# Reshaping a minibinder against a DUF892 family protein

The target is a DUF892 family protein from Verrucomicrobiota, and the sequence used here may be just one domain of it. The binding site spans several helices and a long stretch of loop, mixing hydrophobic side chains with charged and polar ones.

Target sequence: MSNQNLTTYLKDHHAGSVAALELVDHLIETFEGKSLEQFFENLRKEIDADQRSLQELIKKVDAKESAVRKAGAWMAEKFARMKVRVSDSEKDQMGLLDALEALLIGITGKEALWSALEAASENVASLRGVDYARLQQRAREQCDLVDAKRLESAREVFKTERT

Our 90-residue minibinder meets this site with two helices.

Starting design: SNEDEIARLDNQILRVLALIIKTWWAYRGTVAKIVKSVAKQAEEQGMSPEEARARENELIAEAEGIYGPIIAALMEQARELKAEYAARKQ

This is the structural model for those sequences.
């Protein structure tokens, strides 16, 4: 029972990281040949490394690895096929700002993940042997980089064009 | 023009993917609040661990019923937009 809660917690965070990598992959394509491409390529590498660390923990906690590799499918299966459509305005240019905010939220959640696992490792042997302090620092560094770009985007997208 | 439409689709894809992430984390935040609320209720009302877990599961299932359809619809919208985007880039 306690292992089932921990397994679900880890897999939920893994699903979030899959969504984050999908978003970053599209951002890399969006900014191909532009200065932000390098930023998102570097960020992708860091998020991917942290996802691998999480996958190793999931293997230690849960022998059933199929759920890790199918995080996107797990997310879809969990929430059933309802035909509900949500539309945003096509006229705004909020895509980059929205994306950077979503990444910031996800990376903040990743920092919270590592701190929770560090605390749990006092009583859960399968969580030991991981440098959670380093992982937390990595998440904070990623947050700082993303937040700086988010503020730059906000300054640009909310400019008044009426003159 | 085709270039203008590609740019429009690109912006829409970013917004939908961002909403999937934001909605997923809103769901996670709701679950965390449920766990905290039930733990407080159990302490105040003397609920057994089994009663508290059952109440927790009931409330989490309700949250899944709210957030699940939204995420599924956004995932389908992203798939459709990416297909259109790819077709125009050819």
């Amino acid at each position: 029972m306690s292992n089932q809660n921990l397994t679900t917690y880890l897999k939920d965070h893994h699903a979030g990281s899959v969504a984050a990598l999908e978003l970053v992959d599209h951002l890399i394509e969006t900014f191909e040949g532009k200065s932000l491409e390098q930023f998102f390529e570097n960020l992708r590498k860091e998020i991917d490394a942290d996802q691998r660390s999480l996958q190793e923990l999931i293997k230690k906690v849960d022998a059933k690895e199929s759920a890790v590799r199918k995080a996107g499918a797990w997310m879809a299966e969990k929430f059933a096929r309802m035909k509900v459509r949500v539309s945003d305005s096509e006229k705004d240019q909020m895509g980059l700002l929205d994306a950077l905010e979503a990444l910031l939220i996800g990376i903040t959640g990743k920092e919270a993940l590592w701190s929770a696992l560090e605390a749990a490792s006092e009583n859960v042997a399968s969580l030991r042997g991981v440098d959670y302090a380093r992982l937390q620092q990595r998440a904070r560094e990623q947050c700082d980089l993303v937040d700086a770009k988010r503020l730059e985007s906000a300054r640009e997208v909310f400019k008044t064009e009426r003159t | 023009s085709n270039e203008d439409e590609i740019a429009r689709l690109d912006n829409q894809i970013l917004r939908v993917l961002a909403l999937i992430i934001k909605t997923w984390w809103a769901y996670r935040g709701t679950v965390a609040k449920i766990v905290k609320s039930v733990a407080k209720q159990a302490e105040e009302q003397g609920m057994s661990p089994e009663e508290a877990r059952a109440r927790e599961n009931e409330l989490i299932a309700e949250a899944e019923g709210i957030y699940g359809p939204i995420i599924a619809a956004l995932m389908e919208q992203a798939r459709e937009l990416k297909a259109e985007y790819a077709a125009r880039k050819q």

Each round makes a few substitutions in the best design so far, the incumbent. All structures and binding outcomes here are computed rather than measured.

## The middle and flanks of helix 1

Round 1 sets L17S/G68R/Y85F against the starting design, and its predicted binding is inferior. Binder Ser17 still touches target Leu23, but offers less hydrophobic surface than leucine, a plausible cost. Binder Phe85 keeps the tyrosine's contacts with target His26 and Glu29, while Arg68 on the binder finds no lasting partner.

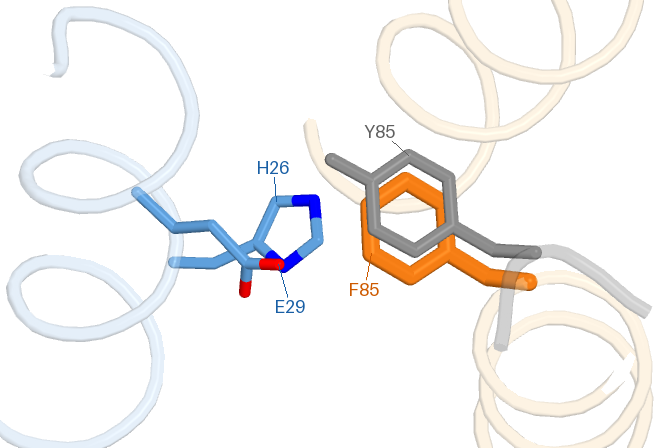
Y85F, with the old side chain in gray, the new one in orange, and target His26 and Glu29 in blue. Only one of the repeated predictions is pictured each time, with dashes for its possible hydrogen bonds; the discussion ignores those that don't recur across predictions.

Round 2, N11L/Q12F/R28M: a worse binder, by prediction. Leucine cannot reproduce the hydrogen bonds from binder Asn11 to the backbone of target Asp92 and Gly95, and methionine gives up binder Arg28's salt bridge to target Asp12. These losses probably outweigh binder Phe12's new packing against target Ser87 and Asp88.

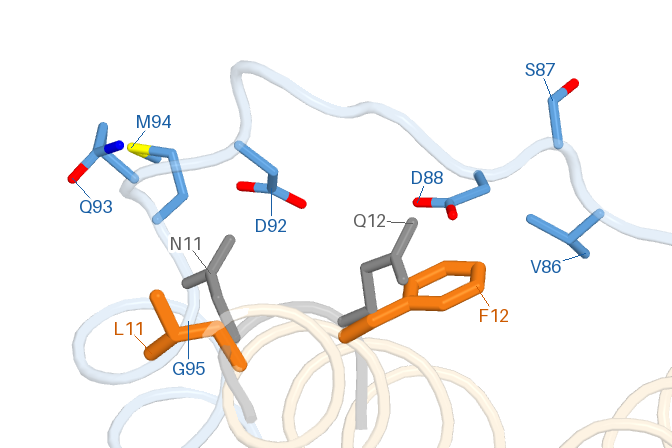
N11L/Q12F near target Ser87, Asp88, Asp92 and Gly95.

## The aromatic pair on helix 1

In round 3's W24Y/L74F variant, modelled recognition of the target is poorer than in the incumbent. Binder Tyr24 keeps the hydrogen bond to the backbone of target Asp12, but trades tryptophan's broad packing against target Asp12, Ala15, Met75 and Phe79 for contact with Gly16. The smaller ring is the likelier problem, since binder Phe74 gains contact with target Val84.

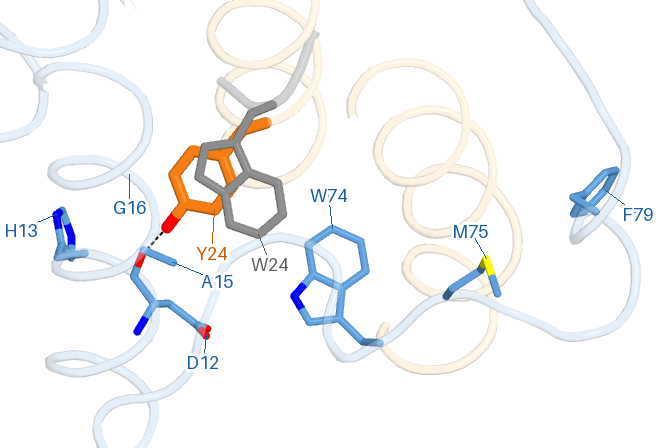
W24Y among target Asp12, Ala15, Gly16, Met75 and Phe79.

Carrying W25Y/R53Q in round 4, the binder is predicted to interact more strongly than the incumbent, and takes its place. Binder Tyr25 still rests against target Ile105 and Gly106, exchanging His13 and Gly109 for Gly16. Glycines leave a helix surface exposed, and the smaller ring may settle there more comfortably. Binder Gln53 only grazes target Asn5, though it could share the credit.

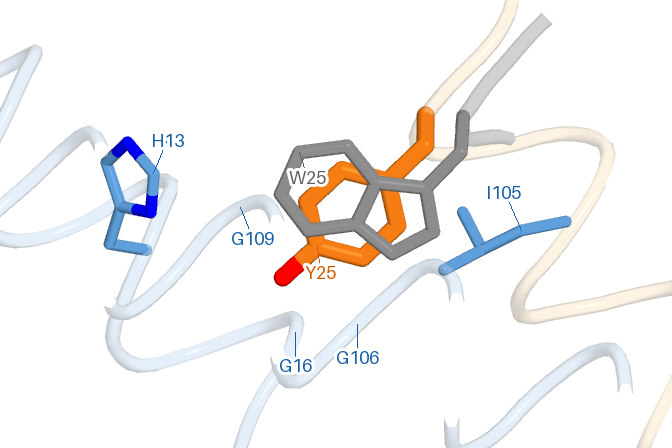
W25Y with target His13, Gly16, Ile105, Gly106 and Gly109.

## The center of the interface

Round 5 alters the binder by K22I/E64T, and its predicted grip loosens. Binder Lys22 lies along target Ala102 and Ile105 and forms a salt bridge with Glu101. Isoleucine, shorter and uncharged, keeps only the Ala102 contact. Binder Thr64 picks up target Phe79, apparently too little compensation.

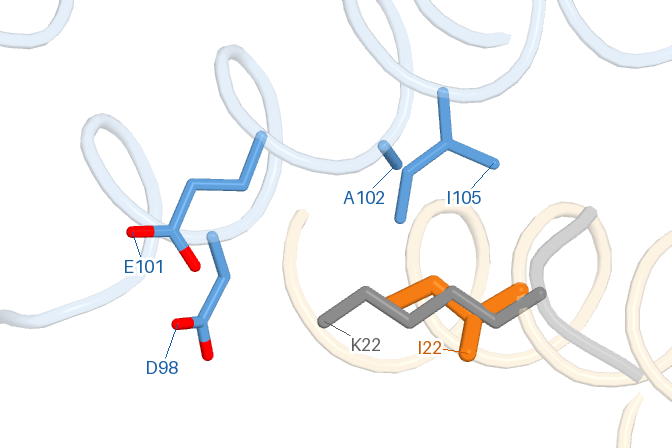
K22I beside target Glu101, Ala102 and Ile105.

Set against the incumbent in round 6, L17H/A18K shows far inferior computed binding. Binder His17 retains leucine's contacts with target Glu22 and Leu23. Binder Lys18 forms a salt bridge with target Asp98, where alanine simply packs, but binder Arg15 loses its own bridge to that residue. The lysine may be crowding a tight spot and competing for an acid that already has a partner.

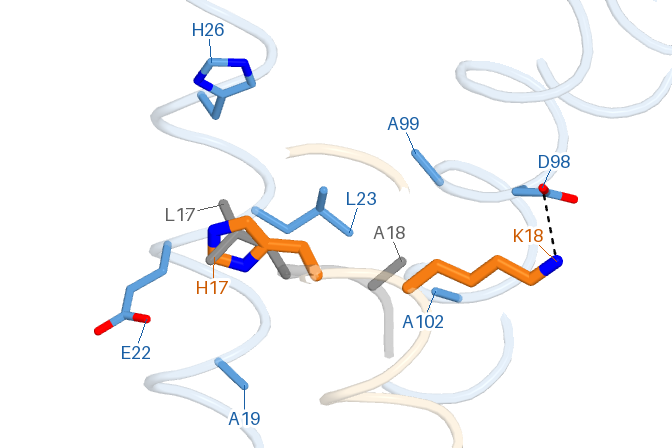
L17H/A18K facing target Glu22, Leu23 and Asp98.

Round 7, I21E/E64V: a worse predicted binder. Binder Ile21 sits among target Ala19, Ala20, Leu23 and Ala102, while glutamate keeps only Ala20 and Ala102. Placing a charge in this nonpolar patch is probably costly. Binder Val64 reaches target Phe79, as threonine does, again without an overall gain.

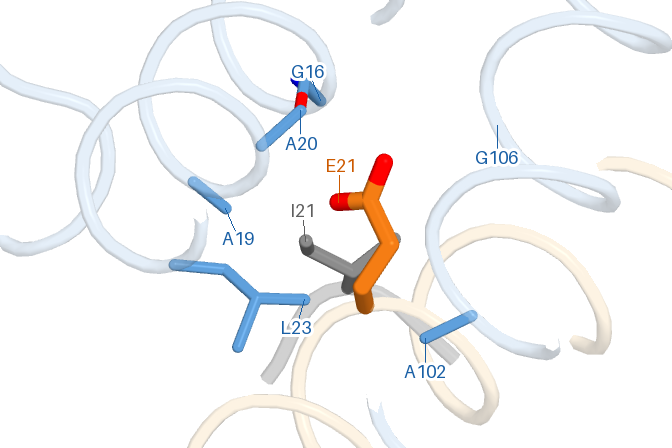
I21E among target Ala19, Ala20, Leu23 and Ala102.

In round 8's L17R/M75L variant, recognition is expected to be poorer than in the incumbent. Binder Arg17 keeps leucine's packing and adds a salt bridge to target Glu22, while binder Lys82 switches from that acid to target Glu29. Binder Leu75 gains contact with target Met75, and binder Tyr85 loses target Glu29. These exchanges do not clearly explain the decline.

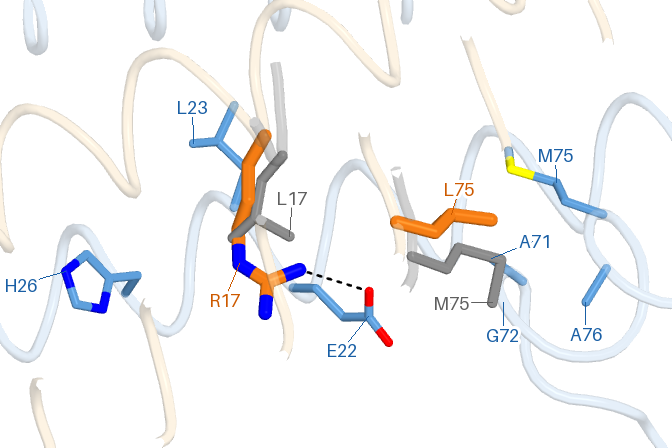
L17R/M75L with target Glu22, Leu23 and Met75.

With A18K/L19Y in round 9, the predicted interaction is far weaker than the incumbent's. Beforehand, binder Ala18 touches target Asp98 and binder Leu19 has no consistent partner. The variant cannot be placed reliably on the target, so its contacts are unknown. Lysine at position 18 is common to this setback and round 6, which casts suspicion on it without isolating it.

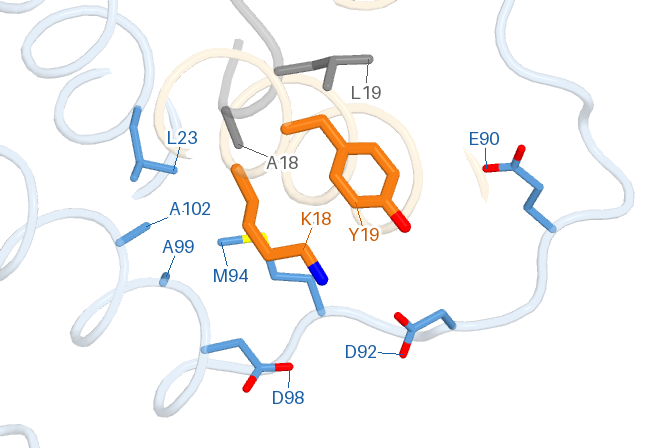
A18K/L19Y, with target Asp92, Met94 and Asp98 among the residues drawn.

## Helix 2 and the target's loop

Round 10 introduces A73G/M75E, and the modelled grip tightens, making this the incumbent. Neither old residue holds a persistent contact. Now binder Gly73 brushes target Arg81 and Met82, binder Glu75 meets target Gly72, and binder Gln77 gains a hydrogen bond to the backbone of target Val84. Helix 2 may sit better against the loop, through either substitution or both.

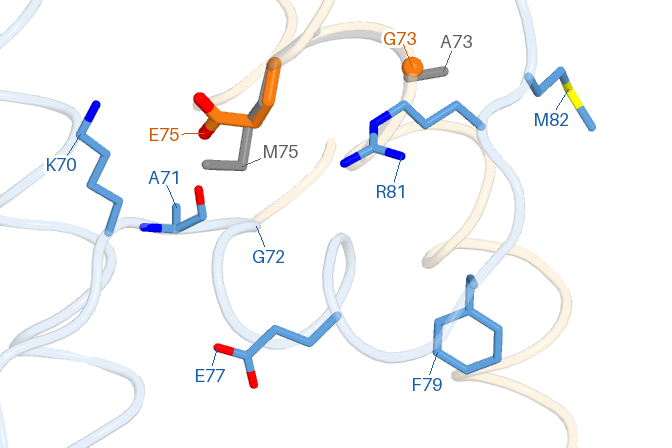
A73G/M75E near target Gly72, Arg81 and Met82.

Round 11 compares R15N/L74F/Q77M with the incumbent and finds its predicted binding far inferior. Binder Arg15 forms salt bridges with target Asp92 and Asp98, which short, neutral asparagine cannot do. At target Val84, binder Met77 replaces a backbone hydrogen bond with simple packing, and binder Phe74 makes less contact than leucine. The lost polar interactions are a likely cause.

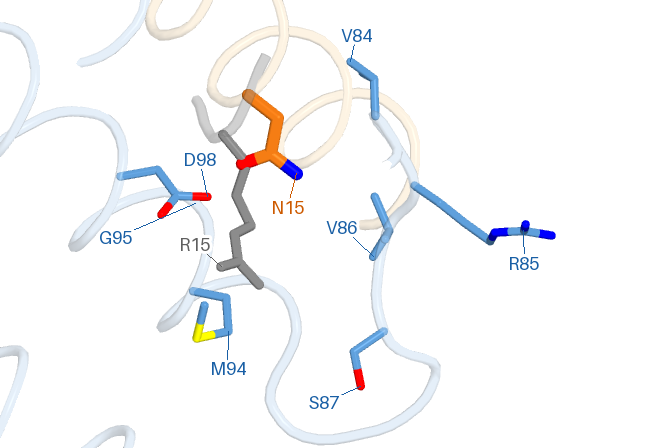
R15N beside target Met94, Gly95 and Asp98.

## The rim of the interface

Round 12, K36A/E56Q: essentially no change in predicted binding, so the incumbent stays. Binder position 36 has no regular target contact as lysine or alanine, and binder Gln56 adds only a glancing touch on target Asn5. Both original charges seem peripheral to the interaction.

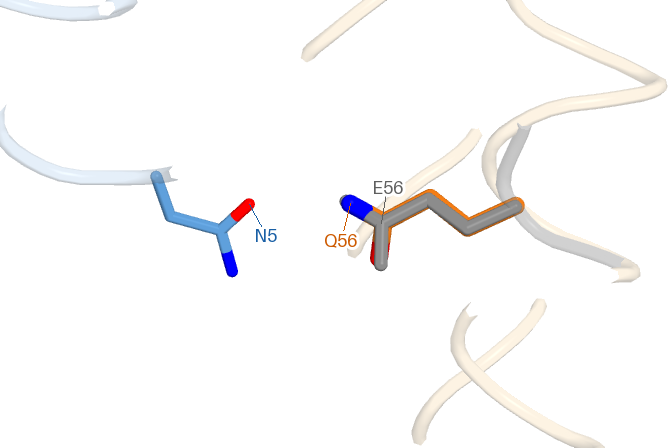
E56Q near target Asn5.

## Along the binding faces of both helices

In round 13's L14E/L19F variant, computed recognition is far poorer than in the incumbent. Binder Leu14 nestles among target His26, Leu27 and Gly95. Glutamate loses His26 and gains a hydrogen bond to target Thr30, probably poor payment for burying a charge. Binder Phe19 makes fuller contact with target Val86, but helix 2 loses its contacts with target Val84, so both substitutions may matter.

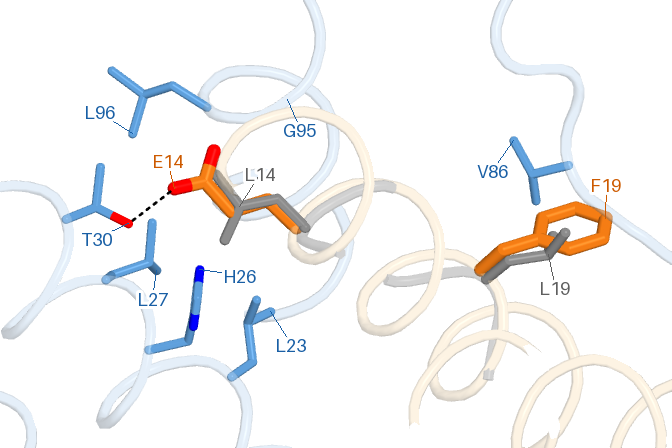
L14E/L19F with target His26, Leu27, Thr30, Val86 and Gly95.

Carrying R28K/A72I in round 14, the binder forms a far weaker predicted interaction than the incumbent. Binder Arg28 has a salt bridge to target Asp12, a hydrogen bond to His13 and packing against Tyr9. Lysine, despite its matching charge, merely touches His13. Binder Ile72 trades alanine's contacts with target Ala76 and Arg81 for Phe79, so added bulk may also disturb the fit at the loop.

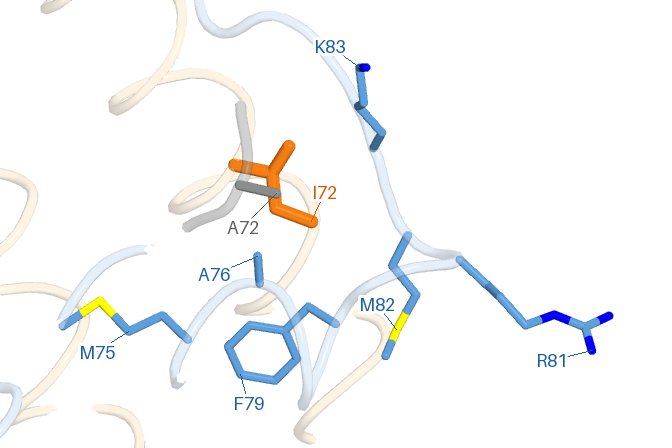
A72I among target Ala76, Phe79 and Arg81.

Round 15 alters the binder by V16T/I21V/V35Q. Its predicted grip tightens, and all three substitutions carry forward. Binder Val21 keeps target Ala19 and Ala102 but releases Leu23, binder Thr16 eases away from target Val86, and binder position 35 remains without a partner. Those changes offer little explanation. A subtle repositioning may help, since binder Asn11 gains a hydrogen bond to the backbone of target Met94 and binder Trp24 reaches target Gly16.

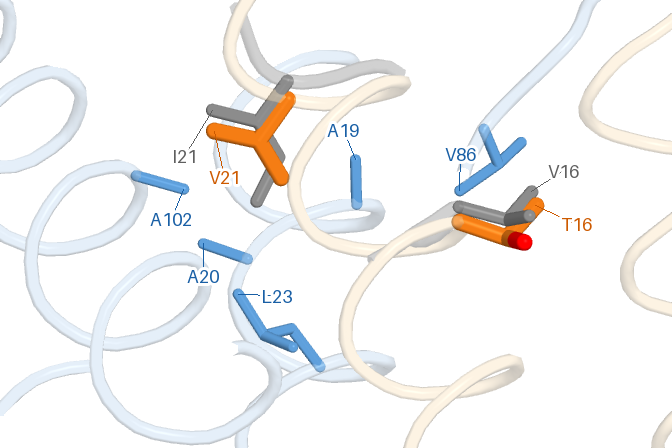
V16T/I21V near target Ala19, Leu23, Val86 and Ala102.

Set against the incumbent in round 16, L14G/R15V has far inferior predicted binding. Binder Gly14 makes a backbone hydrogen bond to target His26, but has no side chain to replace leucine's packing. Binder Val15 loses arginine's salt bridges to target Asp92 and Asp98. The pair appears to remove neighboring hydrophobic and charged anchors at once.

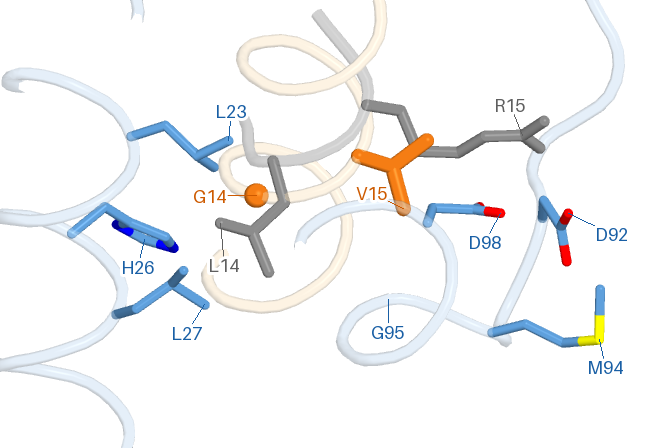
L14G/R15V facing target His26, Leu27, Asp92 and Asp98.

## The whole interface

The best design is the round 15 incumbent, which carries V16T/I21V/W25Y/V35Q/R53Q/A73G/M75E. Its predicted binding is far better than the starting design's, and its interface is modelled with confidence.

Final design: SNEDEIARLDNQILRTLALIVKTWYAYRGTVAKIQKSVAKQAEEQGMSPEEAQARENELIAEAEGIYGPIIAGLEEQARELKAEYAARKQ

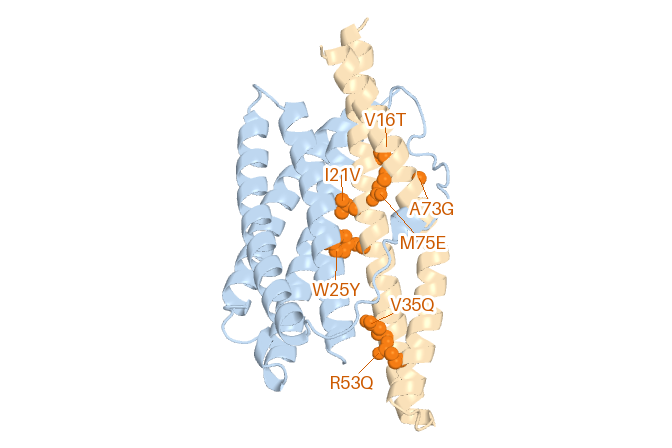
The final complex, with the target in pale blue, the binder in pale orange, and side chains that differ from the start as orange spheres.

Because substitutions always arrive in groups, preferences at single positions are inferences. The predictions favor a helix 1 with a hydrophobic center: binder Leu14 against target His26 and Leu27, binder Leu17 against target Leu23, and a compact nonpolar residue such as valine at binder position 21. Further along the binder, they favor a broad tryptophan at 24 and a smaller tyrosine at 25.

Around that center, the favored designs pair binder Arg15 with target Asp92 and Asp98, binder Lys22 with target Glu101, and binder Arg28 with target Asp12. The amides of binder Asn11 and Gln77 hydrogen-bond to the target's backbone. On helix 2, the preferred combination has small residues at 72 and 73, leucine at 74 and glutamate at 75.

The predictions argue against acids at binder positions 14 and 21, polar replacements at 17, lysine in place of the small Ala18, and aromatic rings at 19 or 74. They also discourage giving up the salt bridges of binder positions 15, 22 and 28, even when a new contact appears in exchange.